Student: The target is a DUF4625 domain-containing protein from Bacteroidota: MKQIRFYIGLILLLGLTARCTKEVDNGISDVPAIEIRQVSPLTIEEFDGNVKVFLKYEDGDGDLGFPEADSLSLEVWDARLSEPDYYYVPALAPVGESLTIRGELEITLNGTFILGNGQQETTTFTMRIRDRAGHWSNTVVTPTITIVEP

The starting minibinder is: EKLYLLYIYQNLLRPISIMQKHVEFNSDNPDIAKAFFEQQGFEFVGSDDDDDGWYYYERKEFDEKLLEELEKELQKEYKEFLKEFKKEFKKQ

Backbone model:
């Protein structure tokens, strides 16, 4: 007879020990925090214009970004759309190390087009970033961005 | 559904560009983090005088002219894709 209960009990015990050894508490939050420093330009041409977002970040245990390219941890929501998009962020600090990290990301939002029927259109971009432990940062919102026909 | 496929296509073929140009960190064991950032082209620029364990790194500048030419060609193709996709989007 296989002892399935024994394997389930062992898995639970391993989970408990991993939880006890993984916690880092240095008085600085392990939930990432982000802030927009600058967004430029705020008026772009349809198709051609790119927007740069300068995003400050801080994380108390330094687990932002992923080594795996299929881990999409940056959420960007264009206000004109019903759903957000997800993007890869490479590891911003070494994997497996506990450190407090601060920095800035220069994010380039590629060109878009006017969804409606006018000669110009506005939107905003709402962003948040997820750490390797699954914590989402606060959200931030760009100023209004205007898209004009060339 | 076509709109959803566009946003998947943008994420797969033309992701946003993300660049980390400076970083600061605090660690009790900084050597691994120093090596990590140095391997990525950052240079050490200083630490705090009060020995609180903060280290400051900035990415080295490098010649971007070739990258700028490649980026222009990719942006040109992306622009033409967006124009064509808008035509299909508006047919609904």
């Amino acid at each position: 007879m296989k002892q399935i209960r024994f394997y389930i009990g062992l898995i639970l015990l391993l989970g408990l020990t991993a939880r006890c050894t993984k916690e880092v508490d240095n008085g600085i939050s392990d939930v990432p925090a982000i802030e927009i420093r600058q967004v430029s330009p705020l008026t772009i041409e349809e198709f051609d214009g790119n927007v740069k977002v300068f995003l400050k970040y801080e994380d108390g245990d330094g687990d932002l970004g992923f080594p795996e390219a299929d881990s999409l941890s940056l959420e960007v929501w264009d206000a004109r759309l019903s759903e957000p998009d997800y993007y890869y962020v490479p590891a911003l600090a070494p994997v497996g190390e506990s450190l407090t990290i601060r920095g800035e990301l220069e994010i380039t939002l590629n060109g878009t087009f006017i969804l409606g029927n006018g000669q110009q259109e506005t939107t905003t971009f709402t962003m948040r970033i997820r750490d390797r432990a699954g914590h989402w940062s606060n959200t931030v919102v760009t100023p209004t961005i205007t898209i004009v026909e060339p | 559904e076509k709109l959803y496929l566009l946003y998947i296509y943008q994420n797969l073929l033309r992701p946003i560009s993300i660049m980390q140009k400076h970083v600061e960190f605090n660690s009790d064991n900084p050597d691994i983090a120093k090596a990590f950032f140095e391997q990525q082209g950052f240079e050490f620029v200083g630490s705090d005088d009060d020995d609180d364990g903060w280290y400051y790194y900035e990415r080295k500048e490098f010649d971007e002219k070739l990258l700028e030419e490649l980026e222009k060609e990719l942006q040109k193709e992306y622009k033409e894709f967006l124009k064509e996709f808008k035509k299909e989007f508006k047919k609904q």

Tutor: All structures and binding changes here are computed predictions, not laboratory measurements.

Student: Is a candidate with glutamine 10 to tyrosine and histidine 22 to serine predicted to bind better, worse or the same?

Tutor: Better, so it becomes the incumbent. On the binder's strand, His22 only grazes the target, whereas Ser22 hydrogen-bonds through the backbone with target Glu104 and Tyr57. Position 10, in the first helix, makes no lasting contact either way. Closer strand pairing may explain the gain, though neither replacement is tested alone.

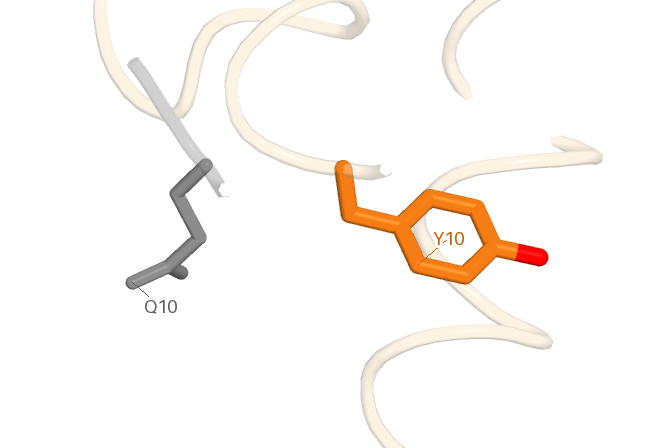
Glutamine 10 to tyrosine, with the old side chain gray, the new orange, and no target residue (blue in other close-ups) near enough to draw. In every panel, a dashed line is a polar contact in that particular model; some don't hold up in repeat predictions, and the text doesn't count them.

Student: I'm worried alanine 33 to isoleucine with tyrosine 78 to phenylalanine might wreck binding. Should I be?

Tutor: No, predicted binding holds, and the incumbent stays. In the binder's second helix, Ile33 extends alanine's contact with target Pro94 to Glu97 and Leu99. In the third helix, Phe78 gives up tyrosine's packing against target Asn110 and Gly111. The effects may cancel.

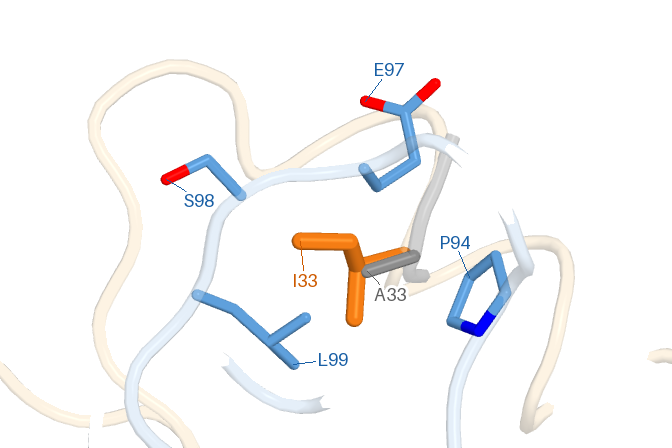
Alanine 33 to isoleucine, beside target Pro94, Glu97 and Leu99.

Student: Say we engineer in serine 17 to threonine and tyrosine 78 to asparagine. Gain, loss or no real change?

Tutor: No real change is predicted. Binder Thr17 keeps serine's backbone bond to target Thr108, while Asn78 loses tyrosine's contacts, suggesting they are dispensable.

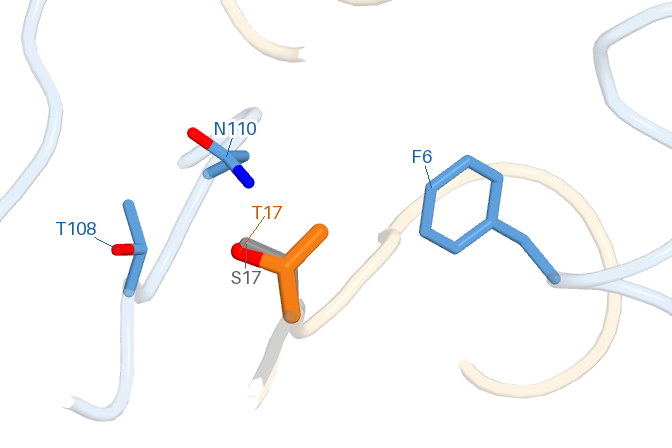
Serine 17 to threonine, near target Thr108 and Asn110.

Student: Is methionine 19 to phenylalanine with lysine 21 to leucine an upgrade over the incumbent?

Tutor: No, it's a predicted downgrade. Both strand positions keep their backbone bonds, but binder Phe19 stops packing against target Glu106, and Leu21 cannot form lysine's salt bridge to it. That acidic neighbor probably prefers a positive partner to a greasy one.

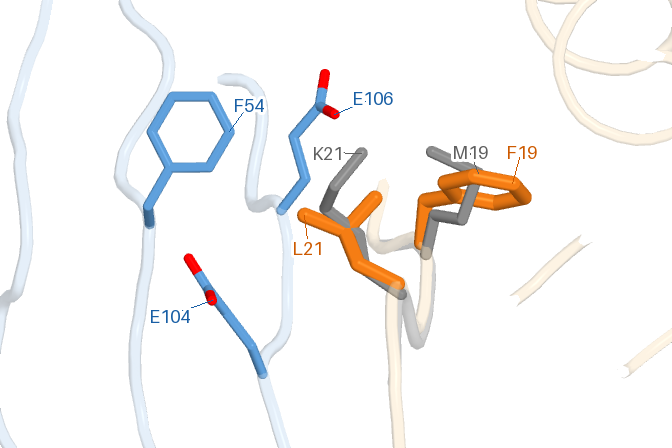
Methionine 19 to phenylalanine and lysine 21 to leucine, by target Phe54, Glu104 and Glu106.

Student: Does valine 23 to tryptophan with alanine 33 to leucine come out better, worse or the same?

Tutor: Far worse, by prediction. Binder Val23 rests against target Ile101. Trp23 meets target Leu92 instead, and binder Gln20 loses its hold on target Tyr57 and Leu92. Leu33 adds contact with target Leu99, as isoleucine does, so I suspect crowding by the tryptophan.

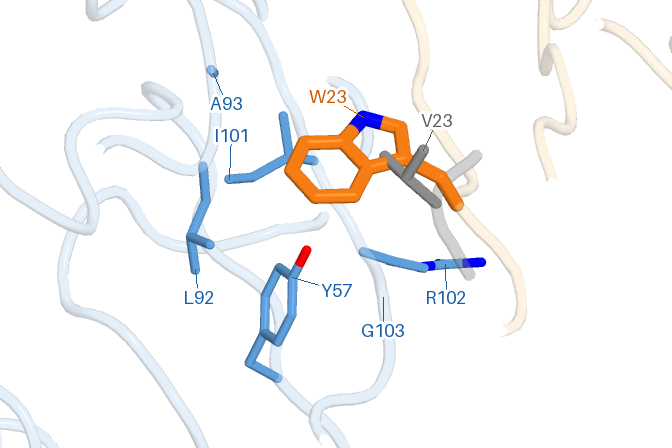
Valine 23 to tryptophan, among target Tyr57, Leu92 and Ile101.

Student: Should I worry about methionine 19 to histidine with valine 23 to leucine?

Tutor: Yes, binding is predicted to worsen. Binder His19 keeps methionine's contacts, but Leu23 only brushes target Ile101, and neighboring Ser22 loses its bond to target Tyr57. Valine's compact, branched shape may suit this strand position better.

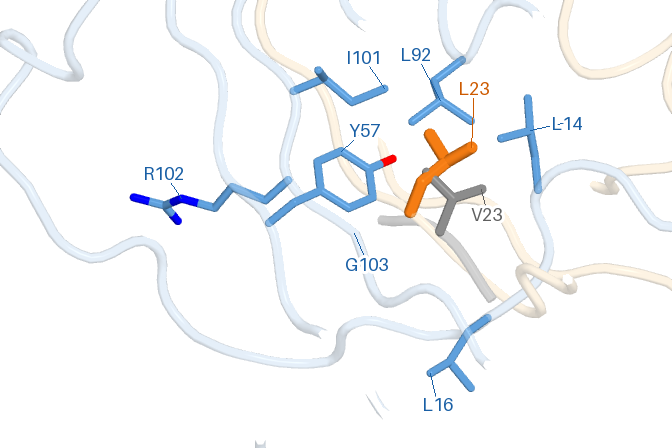
Valine 23 to leucine, near target Tyr57, Leu92 and Ile101.

Student: Suppose we introduce methionine 19 to tyrosine and asparagine 26 to methionine. Gain, loss or neither?

Tutor: A predicted loss. Binder Tyr19, like phenylalanine, gives up packing against target Glu106. At the strand's end, Met26 keeps the backbone bond to target Thr100 and also touches the target's own Asn26. Either replacement could be responsible.

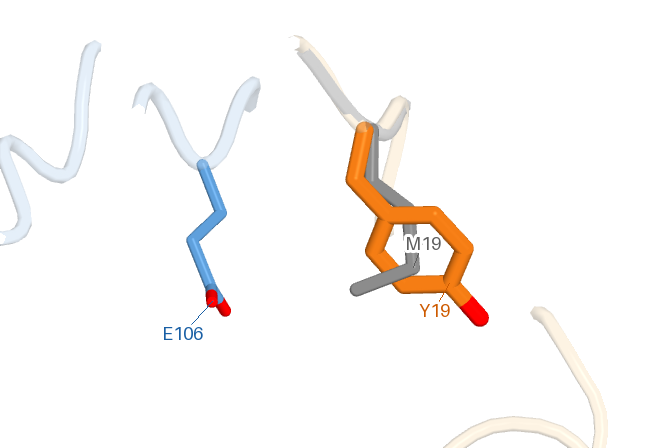
Methionine 19 to tyrosine, beside target Glu106.

Student: Does leucine 13 to phenylalanine with leucine 82 to alanine improve on the incumbent?

Tutor: No, it's a sideways move in the predictions. Binder position 13 has no stable target contact with either residue. In the third helix, Ala82 loses target Thr112 but still meets Phe47, Gly111 and Phe113, which apparently suffices.

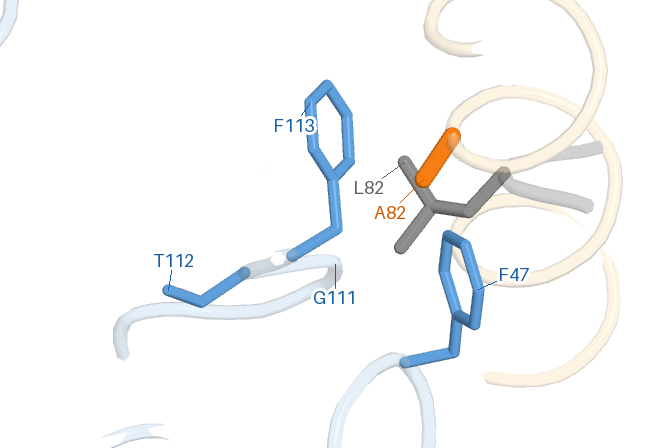
Leucine 82 to alanine, against target Phe47, Gly111, Thr112 and Phe113.

Student: Is asparagine 26 to serine with tyrosine 78 to leucine better, worse or the same?

Tutor: About the same, as modelled. Binder Ser26 retains the bond to target Thr100, which needs only backbone atoms. Leu78 lets go of target Asn110 and Gly111, again without evident cost.

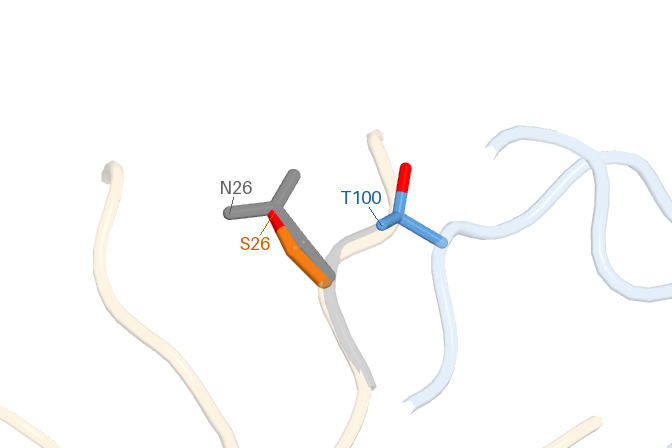
Asparagine 26 to serine, beside target Thr100.

Student: Could isoleucine 32 to asparagine with tyrosine 78 to histidine ruin binding?

Tutor: No, it seems to leave predicted binding alone. In the binder's second helix, polar Asn32 trades isoleucine's packing against target Pro94 for a hydrogen bond to Glu97. His78 loses tyrosine's contacts.

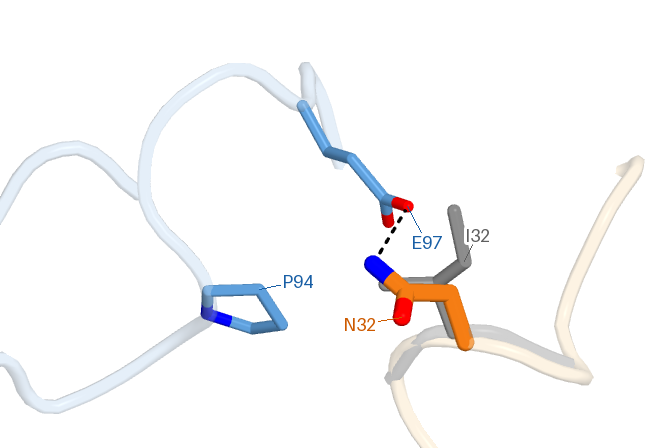
Isoleucine 32 to asparagine, near target Pro94 and Glu97.

Student: Say we build in isoleucine 16 to valine and phenylalanine 36 to tyrosine. Gain, loss or no change?

Tutor: No real change is expected. At the start of the binder's strand, shorter Val16 keeps target Tyr87 but loses Leu109. In the second helix, Tyr36 still lies against target Ala93 and Pro94, and swaps packing against Ala91 for a hydrogen bond to its backbone.

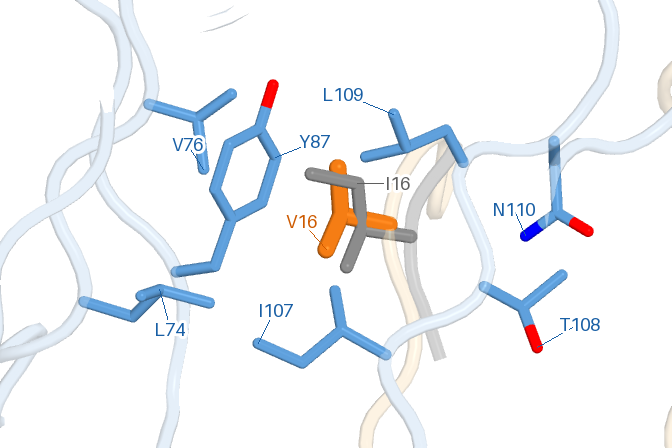
Isoleucine 16 to valine, near target Tyr87 and Leu109.

Student: Is phenylalanine 36 to glycine with lysine 83 to histidine an upgrade?

Tutor: No, the prediction is level. Binder Gly36 loses nearly all the ring's contact with the target loop from Ala91 to Pro94, while His83, in the third helix, meets target Phe47 as lysine does. Binder Phe37 shifts onto target Pro94, perhaps compensating.

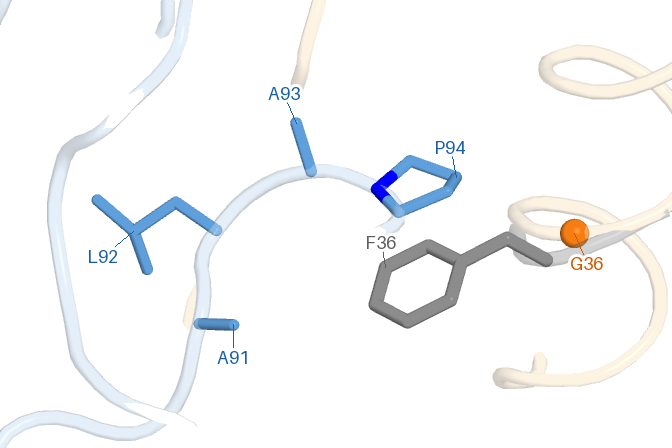
Phenylalanine 36 to glycine, beside target Ala91 through Pro94.

Student: How does glutamate 24 to alanine with phenylalanine 25 to valine compare: better, worse or the same?

Tutor: Much the same, by prediction. On the binder's strand, Ala24 loses the salt bridge and packing with target Arg102 but keeps the backbone bond. Val25 preserves contact with target Leu99 and adds Ile101.

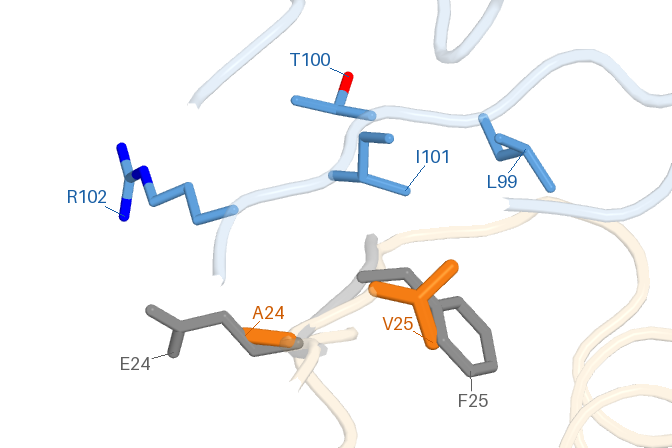
Glutamate 24 to alanine and phenylalanine 25 to valine, by target Leu99, Ile101 and Arg102.

Student: I'm uneasy about glutamate 24 to asparagine with phenylalanine 25 to methionine. Should I be?

Tutor: No, modelled binding is about unchanged. Binder Asn24 also keeps only the backbone bond to target Arg102, and Met25 takes over the ring's contact with target Leu99. This salt bridge looks optional.

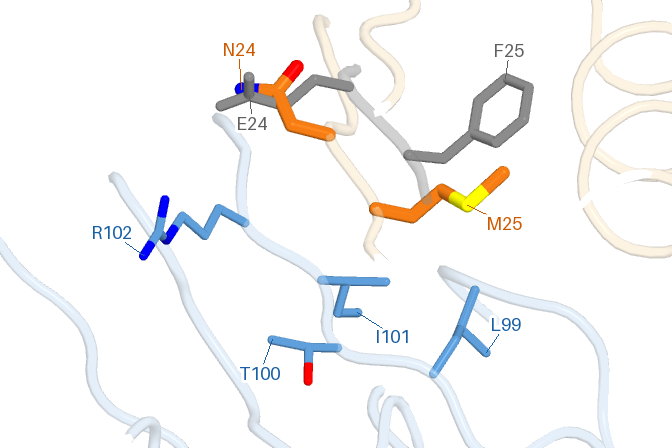
Glutamate 24 to asparagine and phenylalanine 25 to methionine, by target Leu99 and Arg102.

Student: Suppose we make isoleucine 16 to glutamate and lysine 21 to proline. Gain, loss or neither?

Tutor: A loss is predicted. Charged binder Glu16 abandons isoleucine's packing against target Tyr87 and Leu109. Pro21 loses the salt bridge to target Glu106 and, lacking an amide hydrogen, the backbone bond to Glu104. Binder Ser22 comes unpaired too, so a disrupted strand is a plausible cause.

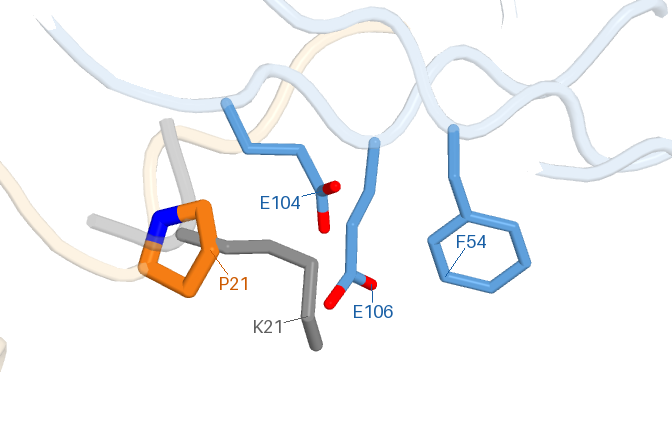
Lysine 21 to proline, near target Phe54, Glu104 and Glu106.

Student: Is serine 17 to glycine with valine 23 to phenylalanine a step up from the incumbent?

Tutor: No, it's a large predicted step down. Binder Phe23 touches target Ile101 and now Tyr57, while Ser22 loses its bond to that tyrosine. Gly17 keeps its backbone bond but may loosen the strand. Bulk at 23 is again my suspicion.

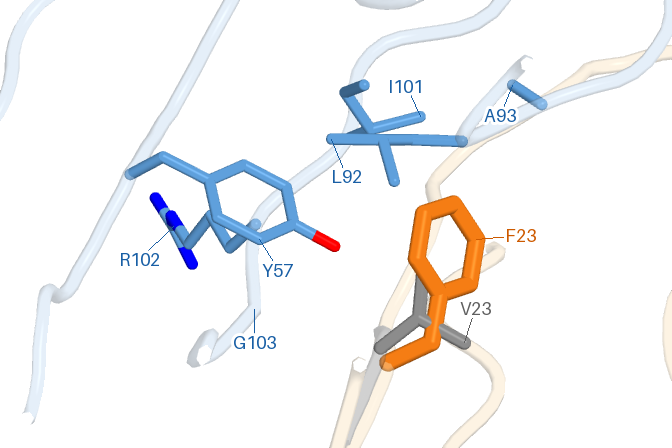
Valine 23 to phenylalanine, among target Tyr57, Leu92 and Ile101.

Student: Is serine 17 to tyrosine with glutamate 24 to aspartate better, worse or the same?

Tutor: Better in the predictions, making it the incumbent. Binder Tyr17 keeps the backbone bond, lays its ring against target Thr108 and Asn110, and hydrogen-bonds to Asn110. Asp24 preserves glutamate's contacts with target Arg102. The added contacts may help, but the replacements aren't separated.

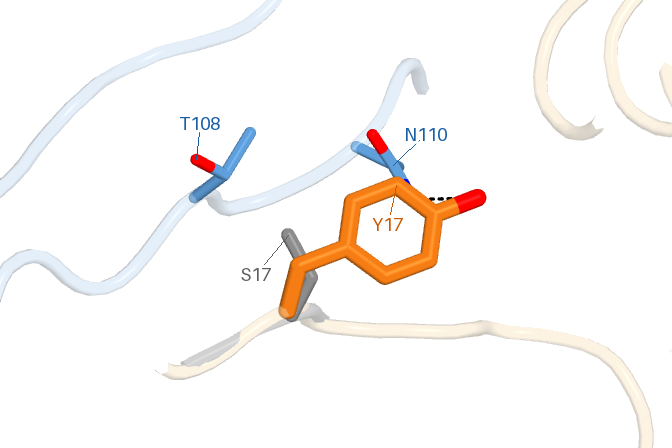
Serine 17 to tyrosine, beside target Thr108 and Asn110.

Student: Might tyrosine 10 to glutamine with tyrosine 17 to threonine wreck binding?

Tutor: No, predicted binding stays about level, and the incumbent stands. Binder Thr17 keeps only the backbone bond to target Thr108. Tyr10 merely skims the target, whereas Gln10 contacts target Leu81 and hydrogen-bonds to Glu83's backbone. Either that compensates, or Tyr17 matters less than its contacts suggest.

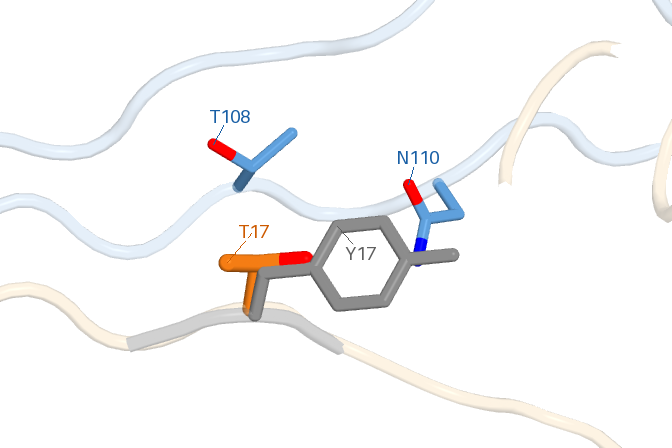
Tyrosine 17 to threonine, beside target Thr108 and Asn110.

Student: Which design comes out best?

Tutor: The incumbent, carrying Tyr10, Tyr17, Ser22 and Asp24, is predicted to bind better than the start, with a confidently modelled interface: EKLYLLYIYYNLLRPIYIMQKSVDFNSDNPDIAKAFFEQQGFEFVGSDDDDDGWYYYERKEFDEKLLEELEKELQKEYKEFLKEFKKEFKKQ

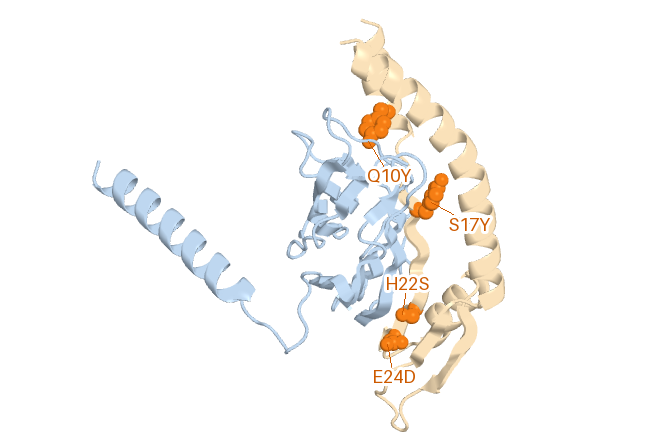
The final complex, with the target pale blue, the binder pale orange, and the changed side chains as orange spheres.

Student: What does this target want from a binder?

Tutor: The predictions favor an unbroken binder strand, positions 16 to 26, paired with the target from Thr100 to Thr108. Along it they favor hydrophobic residues at 16, 18 and 25, Gln20 reaching target Tyr57 and Leu92, Met19 and positive Lys21 beside target Glu106, small Ser22, and compact Val23 against target Ile101. Tyr17 with Asp24 is favored as a pair.

The binder's second helix covers the target loop around Pro94, and its third covers target Phe47 and Phe113. Both tolerate the replacements at 32, 36, 78, 82 and 83.

The predictions disfavor larger residues at 23, especially aromatics, as well as rings at 19, leucine or proline at 21, and glutamate at 16. Every replacement comes paired with another, so these individual preferences remain inferences.